# Designing a minibinder against endoribonuclease L-PSP

The target is endoribonuclease L-PSP.

Target sequence: MERTAVNPWDWSIKLGYNQAETIGGTTRQVVCAGQTAMDEEGNPQHPGDMRAQISLALDNLEAVLKAAEMDLSNVIKLGVYATDVDEALKNFDLMGMRFGQHQVAPPMTLLGVTRLAIPGLLFEIEATAAA

Starting binder sequence: DLEDIYEEFREALEEELEELREEGEEDGILFLLAFDASINRTFREILEENDLSEEEKEEFLEAAEEISQEFQQEIRRDYLYEDEDGRLYLRPRQ

Backbone model:
């Protein structure tokens, strides 16, 4: 897989994401469902705790990728949804460290939403990955 | 020698926080985002400068998340205030 950052301007690089990436030479893709702070039995965890929910959502994303024989280095696009964008941003150091450990900065969209589908959830992350 | 690495991370973040406070008054969320960028850069620099095993990298990640949380809590408590609408501001100093 070839991956090349595309940044006609550079302000987002220091915020941890590229404006775009060209992706070529892939043999397969994994399109992930959104991941949230759910345990293995489908019960929401950490009510009221954005940081713990981000951490668990990232753990779940990594578990889904691992089941597909991938990891965060394969992520080529992120969608991120939060019920309170400011609270999510206060805890975005978690995002930066997890993806930075894999030396990737995939293009990302972060949006505020009125609520997530299951009561108590504050944060959702969906990824597209490729190899 | 992970304890030395954890202390290096803390010391670097103290230095970054001091520099950001000197840059002037800013919106509280923008201040936190600038510090998050410093956390990420510092974390990656330490990983690049040290030859850590995969197990050591995972241990450092867990410690770095806790250390970062301590700084985030300190910043919110000591350097920011929140108005009645939930908007964050940098506290006036002198």
């Amino acid at each position: 897989m070839e991956r090349t950052a595309v940044n006609p301007w550079d302000w987002s690089i220091k915020l941890g994401y590229n404006q775009a990436e060209t992706i070529g030479g892939t043999t397969r893709q994994v399109v992930c469902a959104g991941q949230t702070a759910m345990d293995e039995e489908g019960n929401p965890q950490h009510p009221g705790d954005m940081r713990a929910q981000i951490s668990l959502a990232l753990d779940n994303l990594e578990a889904v990728l691992k089941a597909a024989e991938m990891d965060l280095s394969n992520v080529i696009k992120l969608g991120v949804y939060a019920t309170d964008v400011d609270e999510a941003l206060k805890n975005f150091d978690l995002m930066g460290m997890r993806f930075g450990q894999h030396q990737v900065a995939p293009p990302m969209t972060l949006l505020g939403v009125t609520r997530l589908a299951i009561p108590g959830l504050l944060f959702e992350i969906e990824a597209t990955a490729a190899a | 020698d992970l304890e030395d690495i954890y202390e290096e991370f803390r010391e670097a973040l103290e230095e970054e926080l001091e520099e950001l406070r000197e840059e002037g008054e800013e919106d509280g969320i923008l201040f936190l985002l600038a510090f998050d960028a410093s956390i990420n850069r510092t974390f990656r620099e330490i990983l690049e400068e040290n030859d850590l095993s995969e197990e050591e990298k995972e241990e450092f990640l867990e410690a770095a998340e806790e250390i970062s949380q301590e700084f985030q809590q300190e910043i919110r408590r000591d350097y920011l205030y929140e108005d009645e609408d939930g908007r964050l501001y940098l506290r006036p100093r002198q």

All structures and effects described here come from computer prediction rather than measurement.

## The target helix from K90 to G100

Is this binder improved by Q72R? It appears not; predicted binding stays about the same. In the binder's third helix, Q72 only grazes the target's K90 and D93. Arginine forms a salt bridge with D93 and a hydrogen bond to the K90 backbone. However, binder I39 loses contact with target D93 and M97, so gains and losses may cancel. The starting design remains the running best.

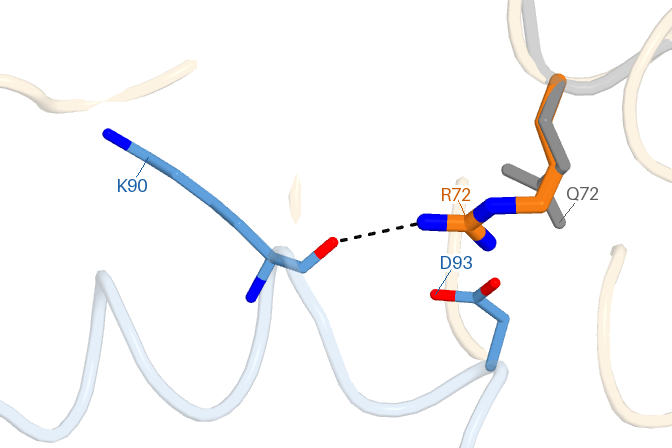
Q72R near target K90 and D93, with the old binder laid onto the new pose; in close-ups the old side chain is gray, the new one orange and target residues blue. Each close-up shows one of several predicted models, with close polar atoms joined by dashes; a bond that most other predictions lack is treated as absent in the text.

Would you classify the effect of D36S on affinity as enhancing, neutral or detrimental? Neutral, by prediction. D36, in the binder's second helix, lies against target F92 and D93, bringing two negative charges together. Serine removes that pairing and hydrogen-bonds to the F92 backbone. Meanwhile, binder R76 loses its salt bridge with target E87, which may offset the benefit. The candidate is set aside.

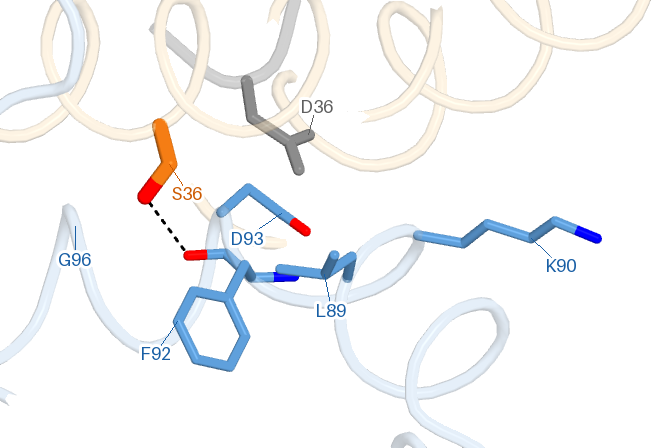
D36S beside target F92, D93 and G96.

What does R44E do to binding? It weakens predicted binding. R44, farther along the second helix, rests on target G100. With glutamate, the complex cannot be placed reliably, so there are no new contacts to interpret. A negative charge may be unwelcome here, and arginine stays.

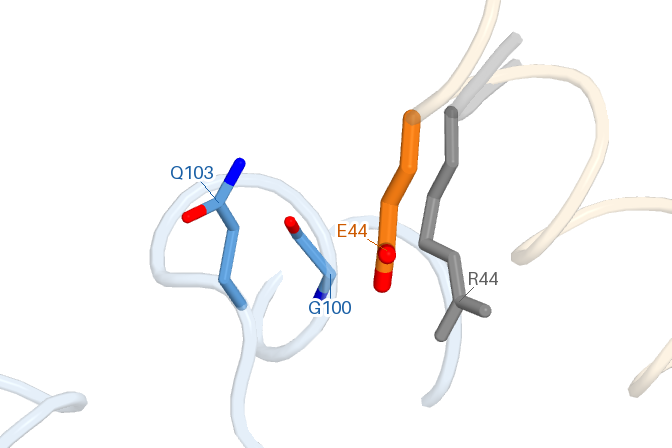
R44E near target G100 and Q103.

Is the binder improved by S68I+Q72L? It appears so, with a large predicted gain. In the third helix, S68 gives up a hydrogen bond to target D93, and isoleucine instead meets target M97. Leucine at 72 settles against D93, which glutamine hardly reached. Binder D36 also moves away from the charge of D93 and hydrogen-bonds to the target's G96 backbone.

Added nonpolar surface and a better-seated second helix plausibly explain the gain, though neither replacement can claim it alone. Both are carried forward in the new running best.

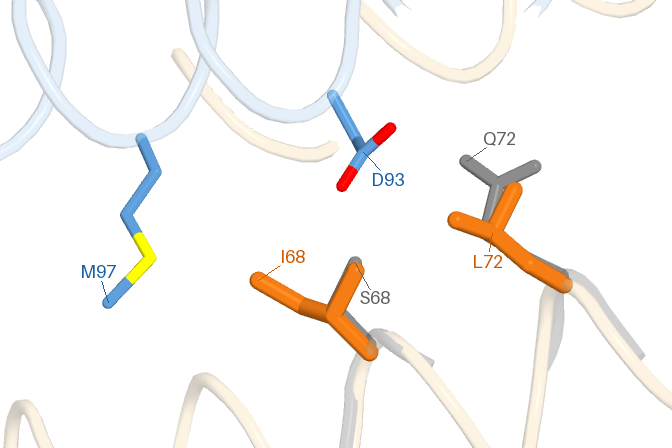
S68I+Q72L near target D93 and M97, with the old binder laid onto the new pose.

## The binder's second helix

Is the effect of L30N enhancing, neutral or detrimental? Detrimental, as modelled. Binder L30 just brushes target L15, and asparagine makes no consistent contact. So small a loss explains little. Asparagine also favors helices less than leucine does, which may matter here. L30 is retained.

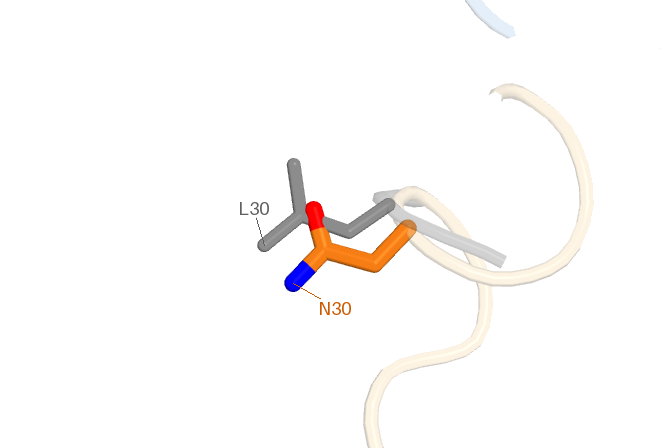
L30N, with no target residue close enough to be drawn.

What does A37L+L61R do to binding? It weakens binding in the prediction. Binder A37 fits against target L15, whereas the larger leucine meets K14 instead. Position 61, in the third helix, touches target Q101 with either side chain. Binder D36 loses its hydrogen bond to the target's G96 backbone and returns close to the negative D93. Extra bulk at 37 may shift the helix, but the two effects cannot be separated. Neither replacement is kept.

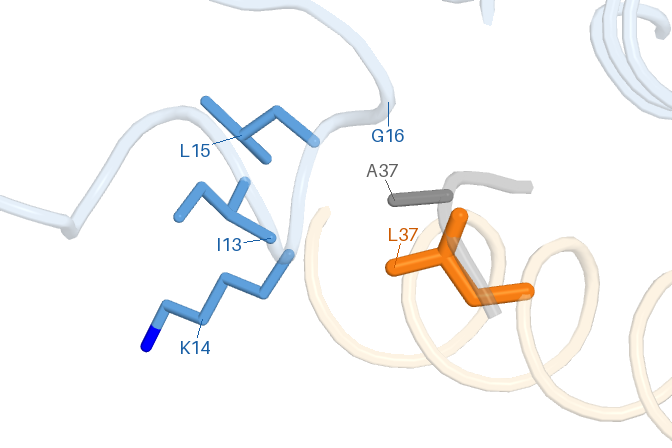
A37L beside target K14, L15 and G16.

Is the binder improved by N40S? It appears not; predicted binding worsens sharply. Binder N40 lies over target G96 and G100 and hydrogen-bonds to the backbone of V104. Serine keeps only the G96 contact, and binder R44 also leaves G100. Glycines leave the target's backbone exposed, and asparagine seems to have the reach to cover them while bonding to the loop beyond. N40 stays.

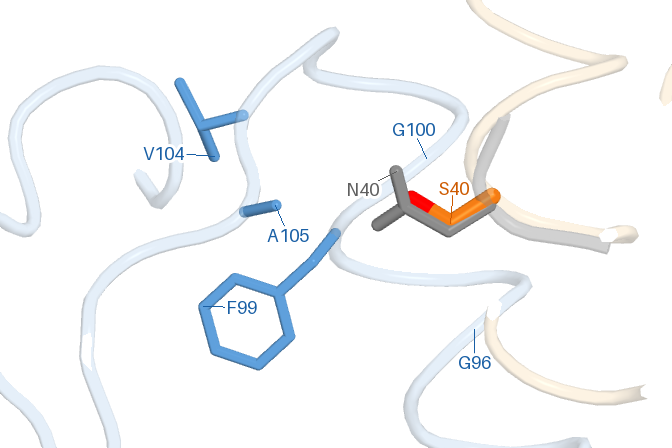
N40S near target G96, G100 and V104.

How would you classify A34E: enhancing, neutral or detrimental? Detrimental, according to the prediction. Binder A34 sits at the edge of contact with target K14 and L15. Glutamate presses against both but forms no salt bridge with the lysine. Placing a charge against nonpolar L15 may cost more than the added contact returns, and the candidate is dropped.

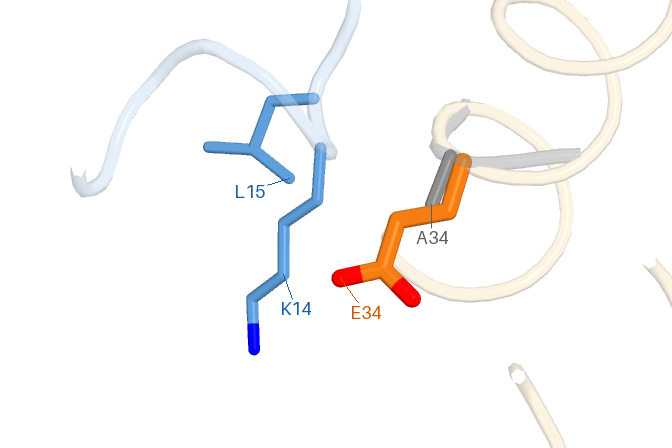
A34E beside target K14 and L15.

What does I29Y+L33V do to binding? Nothing notable; predicted binding holds steady. Tyrosine at binder position 29 covers the same target residues as isoleucine: D86, L89 and K90. Valine at 33 keeps target L15 and L89 but no longer reaches F92. This patch seems to accept some variation in hydrophobic shape, although opposing effects could be hidden in the pair. The running best is unchanged.

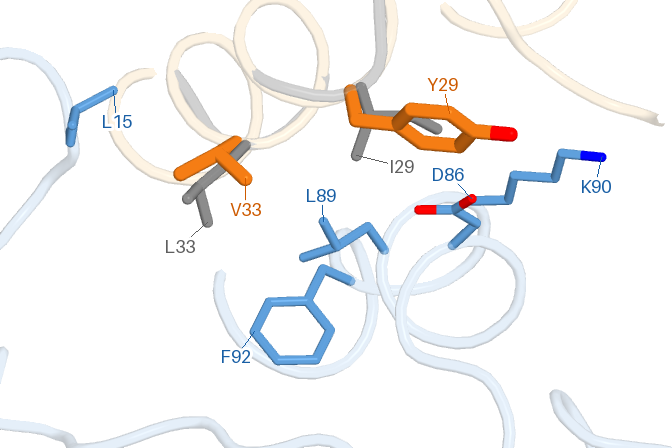
I29Y+L33V among target L15, D86, L89, K90 and F92.

Is the binder improved by I39L+L61K? It appears not; modelled binding worsens. Binder I39 contacts target D93 and G96, while leucine keeps only D93. Lysine at 61 touches target Q101, as leucine did. Isoleucine's branching may fit better over G96. Yet both candidates with a positive charge at 61 fare worse, so that position could also be responsible. Neither replacement is adopted.

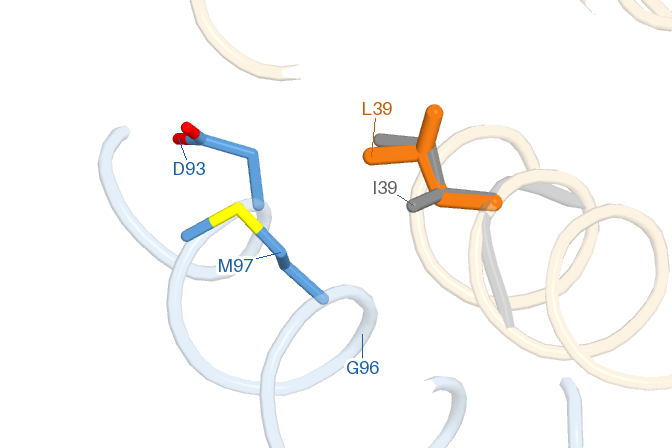
I39L near target D93, G96 and M97.

Is L33E+N40D enhancing, neutral or detrimental for affinity? Strongly detrimental, by prediction. Binder L33 normally nestles among target L15, L89 and F92, and N40 bonds to the target's V104 backbone. The candidate has no dependable binding arrangement, so any explanation rests on the old contacts. Glutamate would put a charge in a hydrophobic patch, and aspartate lacks asparagine's hydrogen-bond donor. Either could do the damage, and both are discarded.

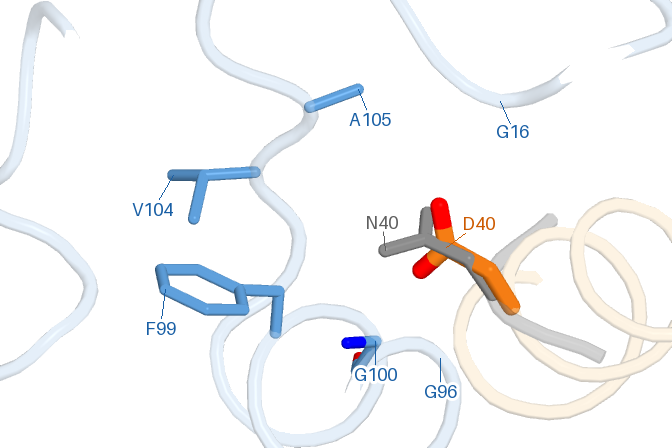
N40D near target G96, G100 and V104.

What does R44V do to binding? Nothing notable is predicted. In the running best, binder R44 touches target G100 and Q103, and valine keeps only Q103. Neither length nor positive charge seems essential here, which suggests that the earlier trouble with glutamate comes from adding a negative charge. R44 remains.

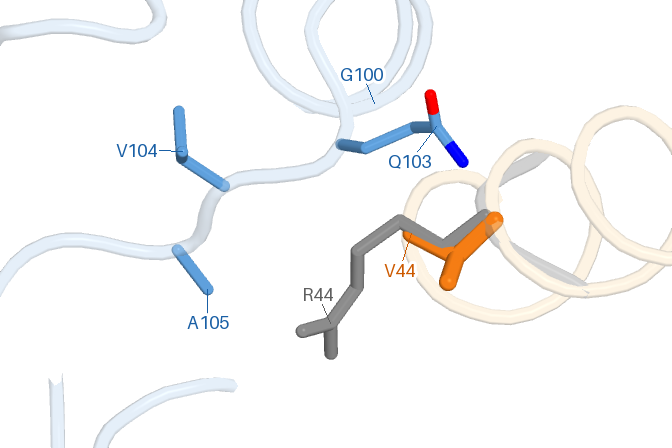
R44V near target G100 and Q103.

Is the binder improved by D36S, now that it carries I68 and L72? It appears so, and the predicted gain is large. Binder D36 touches target F92 and hydrogen-bonds to the G96 backbone. Serine keeps both interactions and adds a hydrogen bond to the F92 backbone. A small, uncharged hydroxyl probably suits this close approach better than a carboxylate.

The same replacement is neutral in the starting design, where serine bonds only to F92, so its value seems to depend on how the helices sit. The running best now carries D36S+S68I+Q72L.

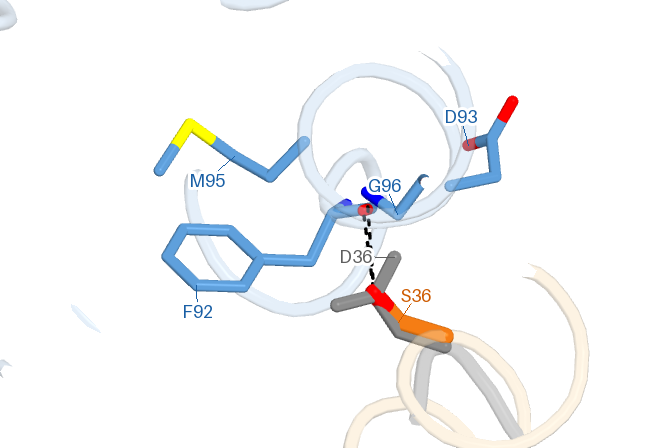
D36S beside target F92, D93, M95 and G96.

## The flanking contacts of both helices

Would you call A37L+R44T enhancing, neutral or detrimental? Detrimental, as computed. Leucine at binder position 37 trades target L15 for G16 and Y17, while threonine at 44 keeps the contact with target Q103. Elsewhere, binder L33 leaves target L15, E23 loses its salt bridge to target K14, and S36 loses its hydrogen bond to target G96. Since valine is tolerated at 44, crowding at 37 is the likelier cause, though it is not isolated. The pair is set aside.

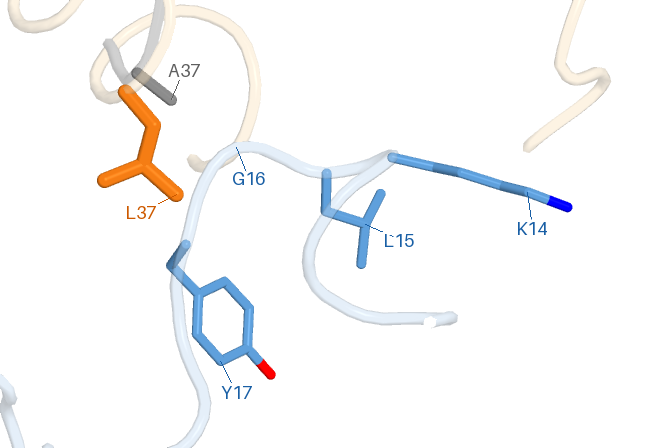
A37L near target L15, G16 and Y17.

What does I68S+E82P do to binding? It greatly weakens predicted binding. Binder I68 now only skims target D93 and M97, and serine restores the original hydrogen bond to D93. Position 82, in a binder strand, has no lasting target contact before or after. Binder N40 loses target G100, and L47 loses target Q103. Isoleucine may help seat the helices, or proline may distort the strand; the contacts do not settle which. Neither replacement is kept.

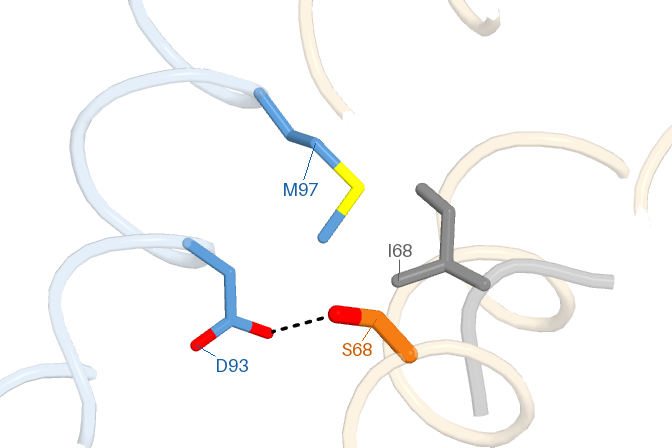
I68S beside target D93 and M97.

Is the binder improved by R41K+L72M? It appears not; predicted binding barely moves. Binder R41 hydrogen-bonds to the backbone of target I13, and lysine makes no regular contact. Methionine at 72 lies against target D93, just as leucine does. Unless the effects cancel, the I13 bond seems dispensable and either nonpolar side chain serves at 72. The running best stands.

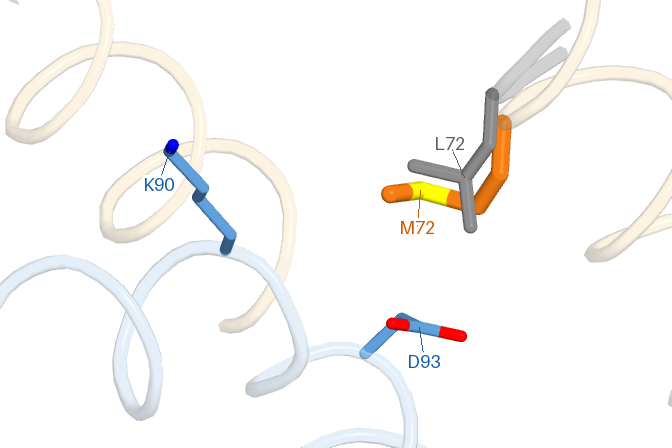
L72M near target K90 and D93.

Is R44K enhancing, neutral or detrimental? Neutral, in the prediction. Arginine and lysine both rest against target Q103 and carry the same charge. This agrees with the tolerance for valine at this binder position, and R44 is left in place.

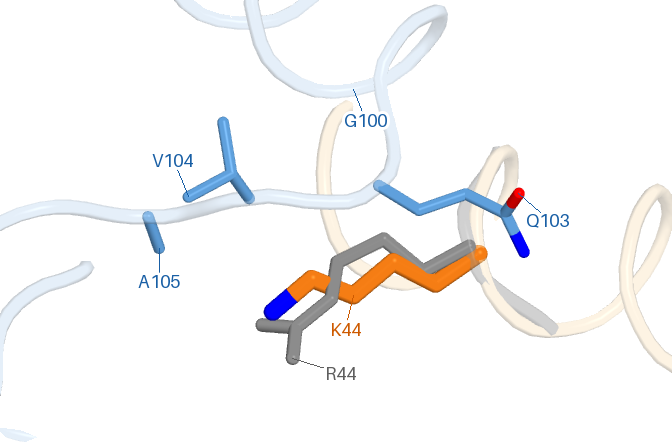
R44K near target G100 and Q103.

What does A37L+L47A do to binding? It weakens modelled binding considerably. Leucine at binder position 37 again misses target L15, this time meeting K14 and G16. At 47, alanine gives up leucine's contacts with target Q101 and Q103. Binder S36 also loses both hydrogen bonds to the target's backbone. Adding bulk at one point while removing support at another may tilt the second helix, although neither replacement is tested alone. The candidate is dropped.

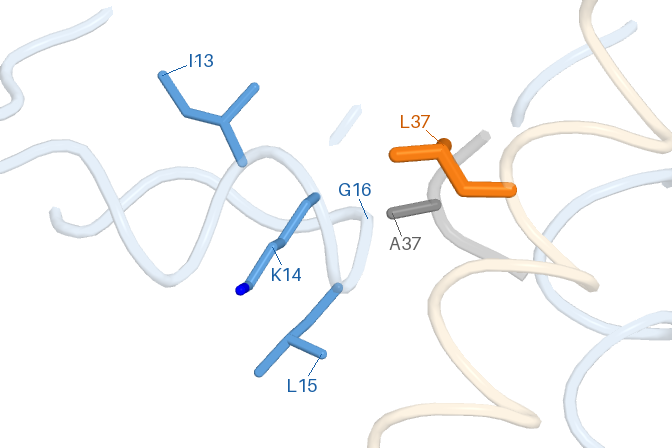
A37L beside target K14, L15 and G16.

Is the binder improved by E23L+S36L? It appears not; predicted binding falls steeply. In the binder's first helix, leucine at 23 removes the salt bridge with target K14. Leucine at 36 touches target F92 and D93 but cannot make serine's hydrogen bonds to the F92 and G96 backbone. Binder L33 also loses target F92. The result fits a need for a small polar residue at 36, though the missing salt bridge may contribute. Both replacements are discarded.

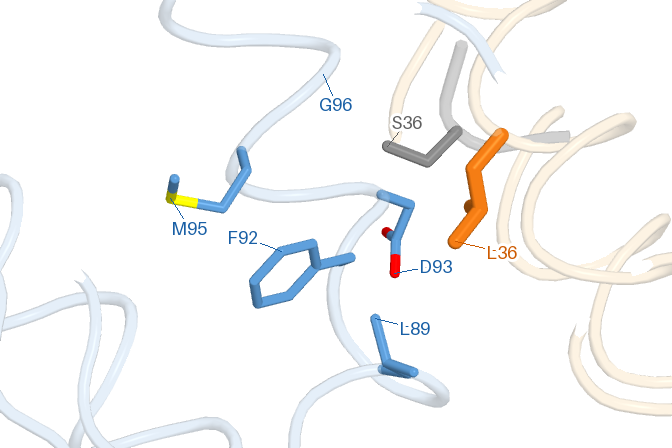
S36L among target F92, D93 and G96.

## The whole interface

The best design overall carries D36S+S68I+Q72L. It is predicted to bind far better than the starting design, with a confidently modelled interface.

Final binder sequence: DLEDIYEEFREALEEELEELREEGEEDGILFLLAFSASINRTFREILEENDLSEEEKEEFLEAAEEIIQEFLQEIRRDYLYEDEDGRLYLRPRQ

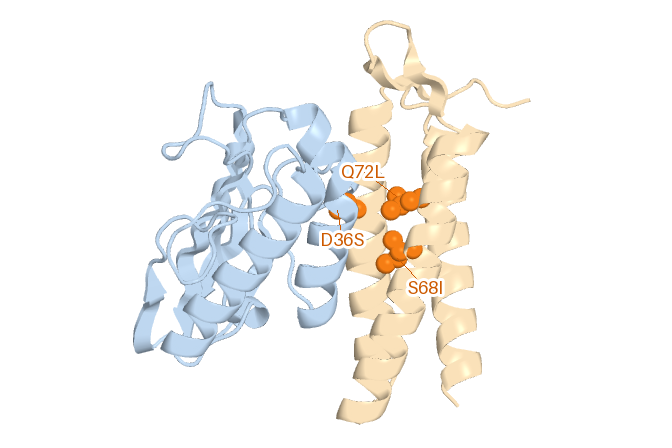
The final complex, with the target pale blue, the binder pale orange and the side chains that differ from the start as orange spheres.

The predictions favor a binder whose second helix lies close along the target from D86 to Q103. The clearest preferences are serine at binder position 36, bonding to the target's F92 and G96 backbone, and asparagine at 40, covering the two glycines and bonding to V104.

Around these polar anchors, the predictions favor hydrophobic side chains: at 29 and 33 for the patch around target L89, at 39 over target G96, and at 47 against target Q101 and Q103. In the third helix, they favor isoleucine at 68 together with leucine or methionine at 72, facing target M97 and D93. Alanine appears to suit 34 and 37, beside target L15, while position 44 accepts arginine, lysine or valine.

The predictions argue against shortening N40, putting asparagine at 30, or putting glutamate at 34 or 44. With less certainty, because these replacements come in pairs, they also discourage bulk at 36 or 37, negative charge at 33 or 40, and positive charge at 61.